User: What is the starting design, and how does it sit on its target, a UPAR/Ly6 domain-containing protein from Strongyloidea?

Target sequence: MKITFPALLQSIIVYSISSVTSLLDCYHGFVGRMQVSLEDDFIPVNETRVCAAYLCIKVVVHAGIDDDNVFQQGISSRCGYTGGDRAACSRIDGCTSISVYDGMTGNFSFCCCHTPNCNRATDGELESIYAETRRKKDVSMSSSSHLFYFSLLLIPPTLMLC

Starting nanobody: DVQLVESGGGLVNPGGSLRLSCAASGRTLSNRVIGWFRQAPGKEREFVVAISGDEDINDAVSLEGRFTISRDNAKNTVYLQINSLRPEDTAVYYCASASPSFYPGYRKPHLYPYWGQGTLVTVSS

Modelled complex:
Amino acid sequence: MKITFPALLQSIIVYSISSVTSLLDCYHGFVGRMQVSLEDDFIPVNETRVCAAYLCIKVVVHAGIDDDNVFQQGISSRCGYTGGDRAACSRIDGCTSISVYDGMTGNFSFCCCHTPNCNRATDGELESIYAETRRKKDVSMSSSSHLFYFSLLLIPPTLMLC
Amino acid sequence: DVQLVESGGGLVNPGGSLRLSCAASGRTLSNRVIGWFRQAPGKEREFVVAISGDEDINDAVSLEGRFTISRDNAKNTVYLQINSLRPEDTAVYYCASASPSFYPGYRKPHLYPYWGQGTLVTVSS
């Protein structure tokens, strides 16, 4: 029985090419709520579309504030197109906590997933995120809106499960 | 602080074209979300078109692609090209600006933190 070098190389090449051609449907966009001023009501936002990529990215925005002091909570979804996305997601087992995302400072969970539509925002996730704001607001009862949001930005994601 | 000044409004005949400008001072517009809105007499402010920091563009479907937005970072200015003008396009046109993370809120005028004072476009026969 003879094993030839060309047959082994052909098998490796075919196997590698097949694994690169799989694309997933993912969501791209944001489902959540925004608040321009700490005294204003939250305004719901639902802007999503479908896209295709090798992996899906879901960023849970537990609390985020940008340079304009716009506060956001929700699920930011996108397709993982880039080599940077693939590299970052190869180092993550599920989700990782981050404090800066997309020009915001706050409390975020960066999550990678590899099944169709896995980065979809769910009502349960949104309710869990919003409950953090209600609990903190009920406890602090402060007229200082900046202190209120500052406290929310410091709550780690793991405390939300309690 | 960012200050926005619109210009380029005026009186035009139906079927004509205008280019509106939104010039910024105090802060660069590069990477910011810029939205154009309009308000006709007796009506609520309505969404026209927006551009994200990475040049993603979303326009109002009802305007049938007649409105085109572009950005010139060297001049710190965003433009609105309006083609095939109709009498119903008569309105005060406003530009608004927000941070890059804001983009999902692009259709909602009351979410934009910064606004210009507007420029009047009148389309007559």

Advisor: All structures and outcomes here are computed predictions, untested by experiment. Numbering is sequential along each chain, without an antibody scheme, and residues are the binder's unless marked as the target's.

CDR3 makes most of the contact, reaching the target's hydrophobic F30, M34, V36 and I43, polar Q72, and acidic E47, D66 and D68. From CDR1, R27 and R32 form salt bridges with target D68.

User: How does a candidate with A98I, L111V and Y114T fare?

Advisor: In CDR3, A98 grazes target D68, Y114 rests against it, and L111 lies on target M34, V36 and I43. The candidate is predicted to bind far worse, so the start remains the working design. No reliable pose emerges, leaving the cause open.

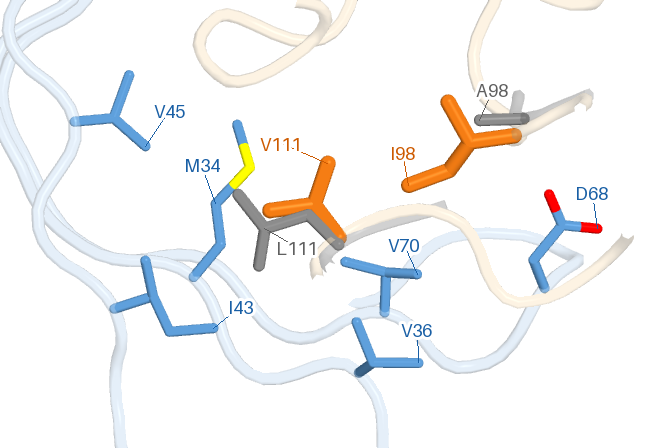
L111V and A98I are overlaid on the earlier pose near target M34, I43 and D68, with old side chains gray, new ones orange and target residues blue. Only one of the repeated predictions is pictured each time, with dashes for its possible hydrogen bonds; the text counts only contacts that most of the models share.

User: What about S101D, P104M and P113G?

Advisor: S101 hydrogen-bonds to target D66 and Q72, P104 sits on target F30 and M34, and P113 meets target D68. These edits are predicted to be very harmful, and no dependable pose forms. Aspartate may be repelled by the target's acids, and losing prolines may loosen the loop.

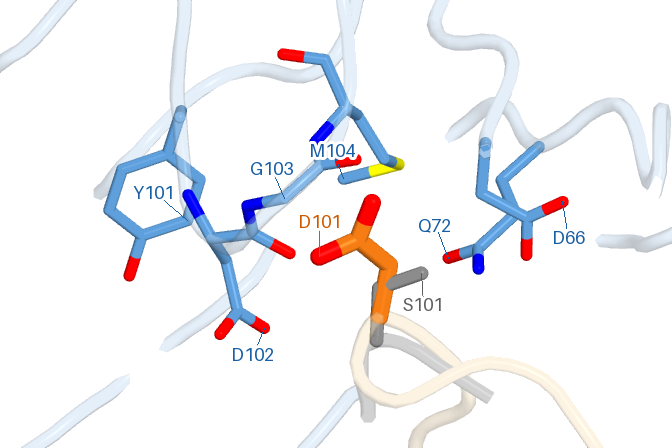
S101D is overlaid on the earlier pose near target D66, Q72 and D102.

User: And Y103L, P104G and H110R?

Advisor: Y103 has no lasting contact, P104 covers target F30 and M34, and H110 skims target V36 and I43. This candidate is predicted to bind better and becomes the working design. L103 nestles against target F30, Q72 and M104, its backbone bonding to Q72, while R110 leans on target I43. G104 makes little contact, but G105's backbone now bonds to target E47. S99 switches its hydrogen bond from target D66 to D67, and S101 trades its side-chain bonds for one to target D102's backbone. Glycine's flexibility may let the loop seat leucine on the hydrophobic surface.

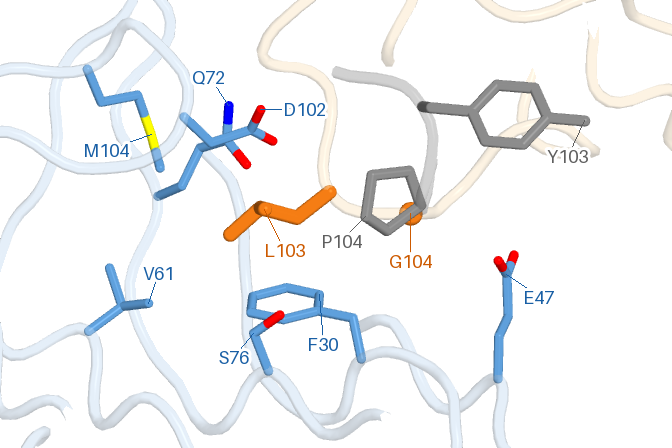
Y103L and P104G are shown near target F30, Q72 and M104, with the old binder overlaid on the new pose.

User: What do S99D, K108Q and R110S do?

Advisor: S99 contacts target D66, D67 and D68, K108 bonds to target P44's backbone, and R110 touches target I43. Binding is predicted to be far worse, and the working design stays. There is no trustworthy pose, but adding an acid and removing positive charges plausibly suits this acidic surface poorly.

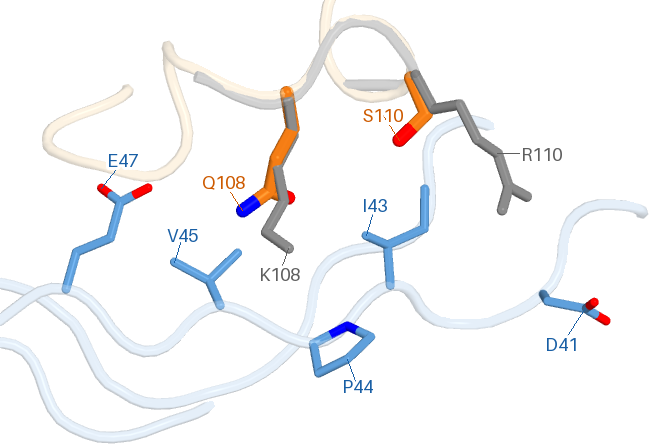
R110S and K108Q are overlaid on the earlier pose near target D41, I43 and P44.

User: Suppose the edits are S101N, L103D, G105D and Y114E?

Advisor: S101 and L103 hold target Q72 through their backbones, G105 bonds to target E47, and Y114 lies against target D68. The set is predicted to be very harmful, with no credible pose. The new acids would probably face target acids or, at 103, a hydrophobic patch.

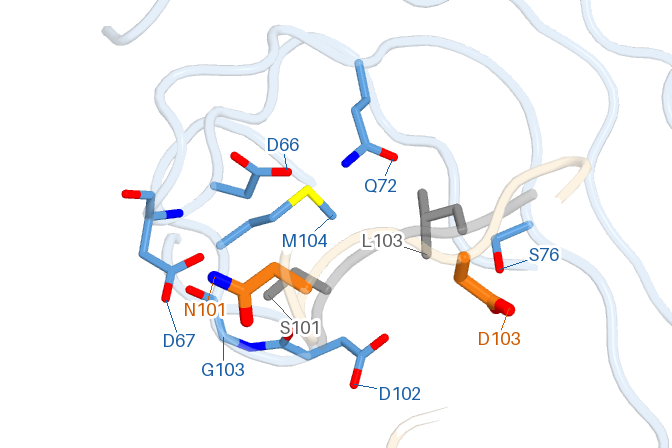
L103D and S101N are overlaid on the earlier pose near target Q72, D102 and M104.

User: How about R32K, F102T, G105Q and Y106D?

Advisor: R32 pairs with target D68, F102 rests on target M34, G105 bonds to target E47, and Y106 brushes it. This candidate is predicted to bind far worse. K32 bridges target D67 and D68, and Q105 bonds to target N46 and E47, but T102 hardly reaches target M34 and S99 loses its hold on the aspartates. Those losses may outweigh the gains.

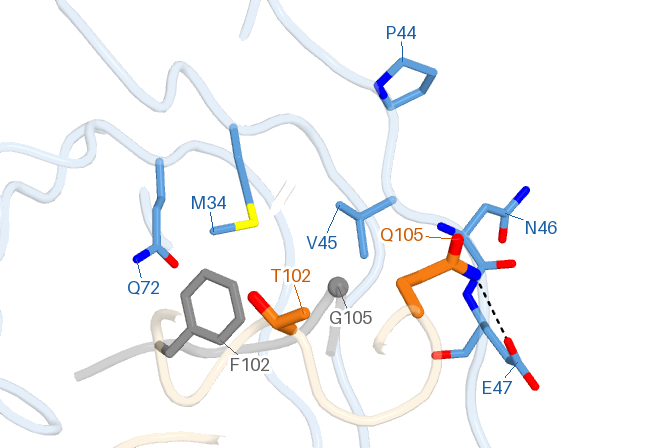
G105Q and F102T are shown near target M34, N46 and E47.

User: What happens with E55D, P100S and K108N?

Advisor: E55, in CDR2, has no steady contact, P100 grazes target D67 and D102, and K108 bonds to target P44's backbone. Together the edits are predicted to be helpful, and they enter the working design. The new residues make little or no contact, though S101 now packs against target M104. The contacts do not clearly explain the gain.

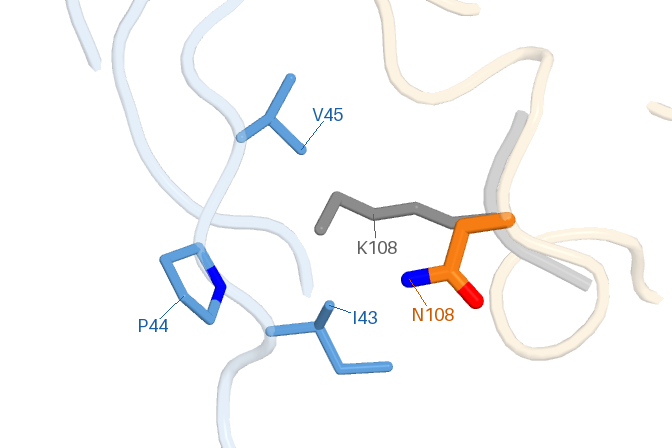
K108N is shown near target I43, P44 and V45.

User: Where do S101G, G104Y, L111F and Y114R lead?

Advisor: S101 bonds to target Q72 and D102, G104 skims target F30, L111 lies on target M34 and I43, and Y114 meets target D68. Much worse binding is predicted. Y104 packs against target G29 and F30, F111 adds target V36, and R114 bridges target D68. However, the backbone bonds from 101 and 103 to target Q72 and from 105 to target E47 vanish, suggesting an unseated loop.

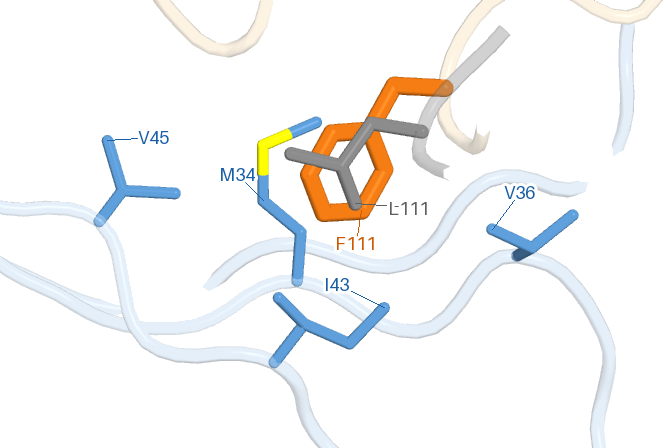
L111F is shown near target M34, V36 and I43.

User: And V33T, S52T and L111A?

Advisor: V33 in CDR1 and S52 in CDR2 make no regular contact, while L111 touches target M34 and I43. The candidate is predicted to bind worse and is dropped. The threonines stay off the target, A111 keeps only target M34, and L103 and Y114 lose contact with target S76 and D68 respectively. Which edit is responsible is unclear.

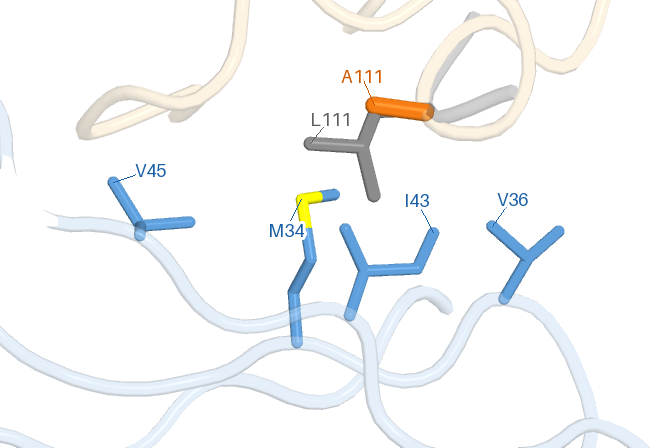
L111A is shown near target M34, V36 and I43.

User: What of L103N, G104S and G105L?

Advisor: L103 fits against target F30, Q72, S76 and M104, G104 makes only light contact, and G105 bonds to target E47. This trio is predicted to be very harmful. S104 bonds to target E47, but L105 scarcely meets it, N103 loses steady contact, and S101's hydrogen bonds go. Polar asparagine probably cannot replace leucine's packing.

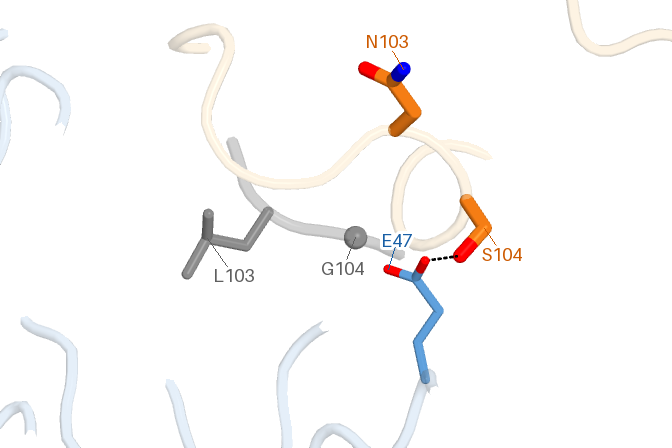
L103N and G104S are shown with target E47, the old binder overlaid on the new pose.

User: How do S99R, Y106S and N108Q compare?

Advisor: S99 bonds to target D67 and D68, while Y106 and N108 brush target E47 and I43 respectively. The prediction is far worse binding. Q108 bonds to target P44's backbone, and R99 keeps its backbone bond to target D68 without forming a salt bridge. S101 loses its hydrogen bonds and L103 leaves target F30, perhaps because arginine crowds the loop.

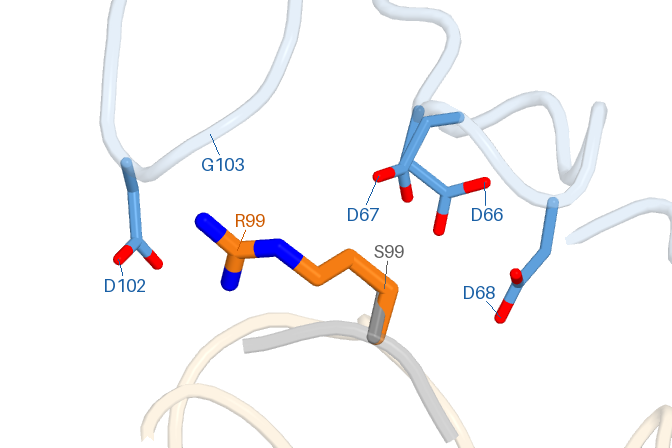
S99R is shown near target D66, D67 and D68.

User: What follows from S100G, S101R and L111G?

Advisor: S100 grazes target D102, S101 bonds to target Q72 and D102, and L111 contacts target M34 and I43. These edits are predicted to be highly harmful. The pose shifts, G100 loses contact, R101 and G111 only skim the target, and L103's bond to target Q72 breaks. Position 101 may lack room for arginine.

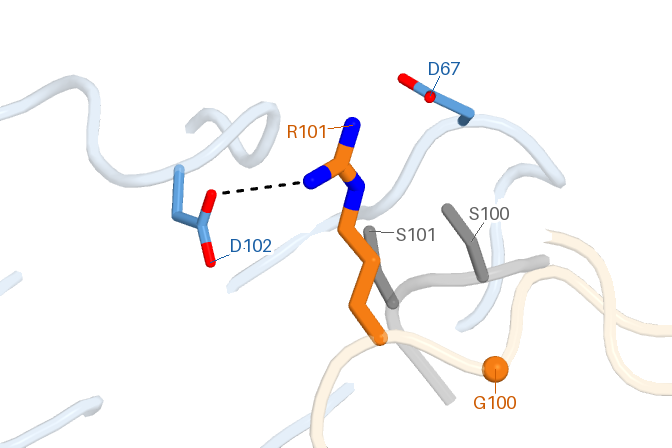
S101R and S100G are shown near target D67 and D102, with the old binder overlaid on the new pose.

User: How about L103W, R107Y and L111A?

Advisor: L103 packs around target F30 and bonds to target Q72, R107 has no persistent contact, and L111 touches target M34 and I43. This candidate is predicted to bind worse. W103 keeps target F30 and reaches target Y101 and D102, but gives up Q72 and M104. Y107 grazes target E47, and A111 retains target M34. Tryptophan may be too bulky to sit as leucine does.

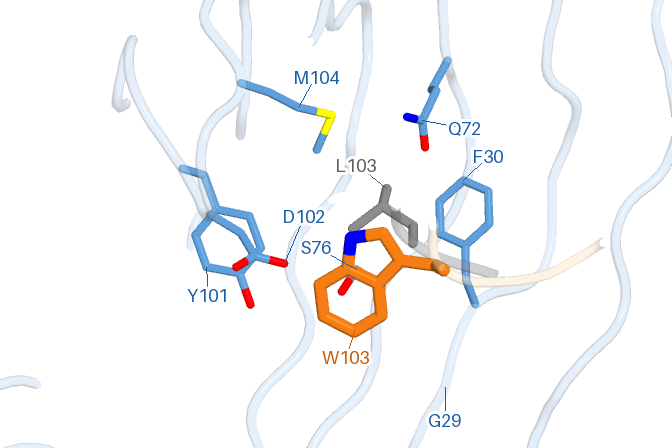
L103W is shown near target F30, Q72, Y101 and D102.

User: And S99R, G105R and Y114F?

Advisor: S99 sits among target D66, D67 and D68, G105 bonds to target E47, and Y114 meets target D68. The combination is predicted to be harmful. R99 and R105 form salt bridges with target D67 and E47 respectively, and F114 keeps tyrosine's contact. Yet the pose moves and S101 loses its bonds, so matching charges apparently does not compensate for displacing the loop.

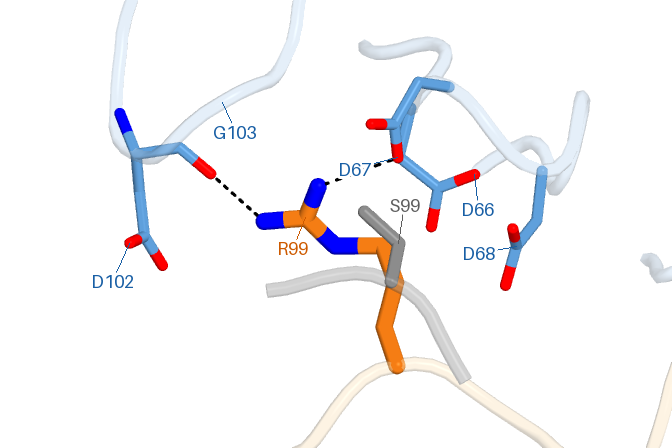
S99R is shown beside target D66, D67 and D102.

User: What do R32Y, S99T, L111D and Y114K bring?

Advisor: R32, S99 and Y114 all contact target D68, and L111 lies on target M34 and I43. The candidate is predicted to bind much worse and has no reliable pose. Losing R32's salt bridge and placing an acid on a hydrophobic patch are plausible causes.

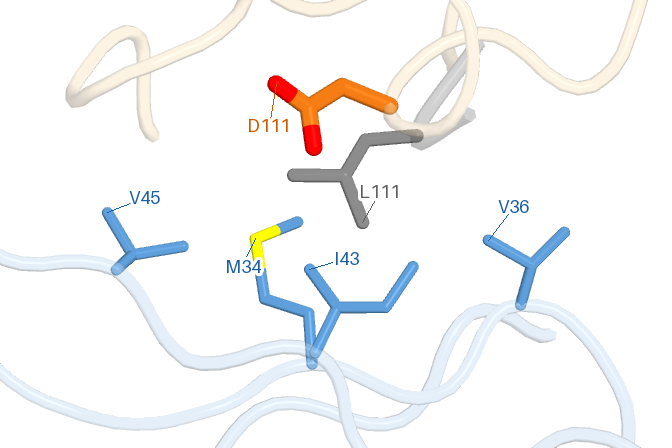
L111D is overlaid on the earlier pose near target M34, V36 and I43.

User: What about T28S, N31S, F102L and L111A?

Advisor: T28 and N31, in CDR1, have no stable contact. F102 and L111 both touch target M34, with L111 also reaching target I43. Better binding is predicted, making this the working design. The serines stay off the target, while L102 and A111 both keep target M34. The contacts leave the gain unexplained, but L111A, also present in two weaker candidates, evidently can be tolerated.

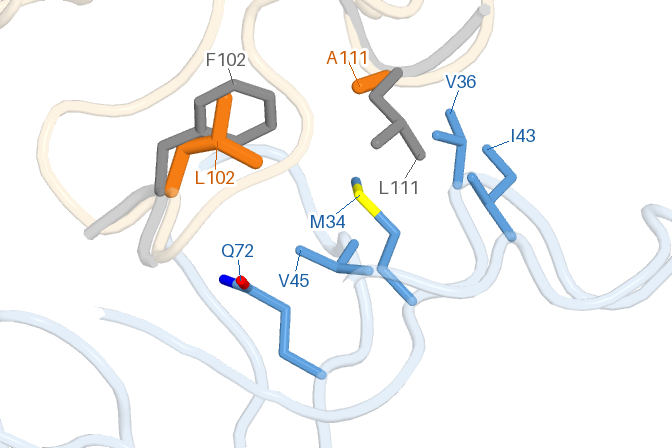
L111A and F102L are shown near target M34, V36 and I43.

User: How do R32K, S101R and L103N fare?

Advisor: R32 bridges target D68, S101 and L103 bond to target Q72, and L103 also covers target F30 and M104. The edits are predicted to be very harmful and are not kept. In a shifted pose, K32 loses its contact, R101 moves to target M34, and N103 bonds to target S76 and S77. Losing the hold on target Q72 probably matters.

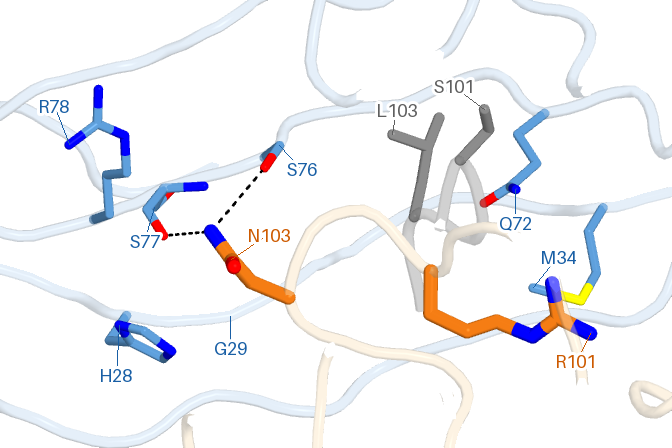
L103N and S101R are shown near target M34, Q72 and S76, with the old binder overlaid on the new pose.

User: Which design is best overall?

Advisor: The one carrying T28S, N31S, E55D, P100S, F102L, Y103L, P104G, K108N, H110R and L111A. It is predicted to bind far better than the start, with a confidently modelled interface.

Final sequence: DVQLVESGGGLVNPGGSLRLSCAASGRSLSSRVIGWFRQAPGKEREFVVAISGDDDINDAVSLEGRFTISRDNAKNTVYLQINSLRPEDTAVYYCASASSSLLGGYRNPRAYPYWGQGTLVTVSS

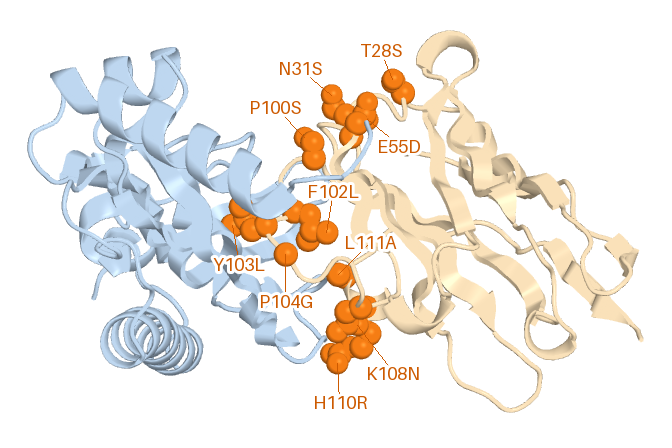
The whole final complex shows the target in pale blue and the binder in pale orange, with side chains that differ from the start as orange spheres.

User: What does this target want from a binder?

Advisor: Edits came in groups, so individual preferences are inferences. The predictions favor a CDR3 whose backbone bonds to target D68 from 99, Q72 from 101 and 103, and E47 from 105. Small side chains seem to suit this arrangement, with serine at 99 and 101 and glycine at 104 and 105.

They also favor leucine at 103 against target F30 and M104, and nonpolar residues at 102 and 111 on target M34, where leucine and alanine suffice. R27 and R32 supply positive charge for the target's D67 and D68 loop, R110 reaches target D41 and I43, and P113 rests on target V36 and D68.

The predictions weigh against new acids facing the target, polar or oversized residues at 103, and arginine at 99 or 101. Extra salt bridges appear not to pay when they cost the loop its backbone hydrogen bonds.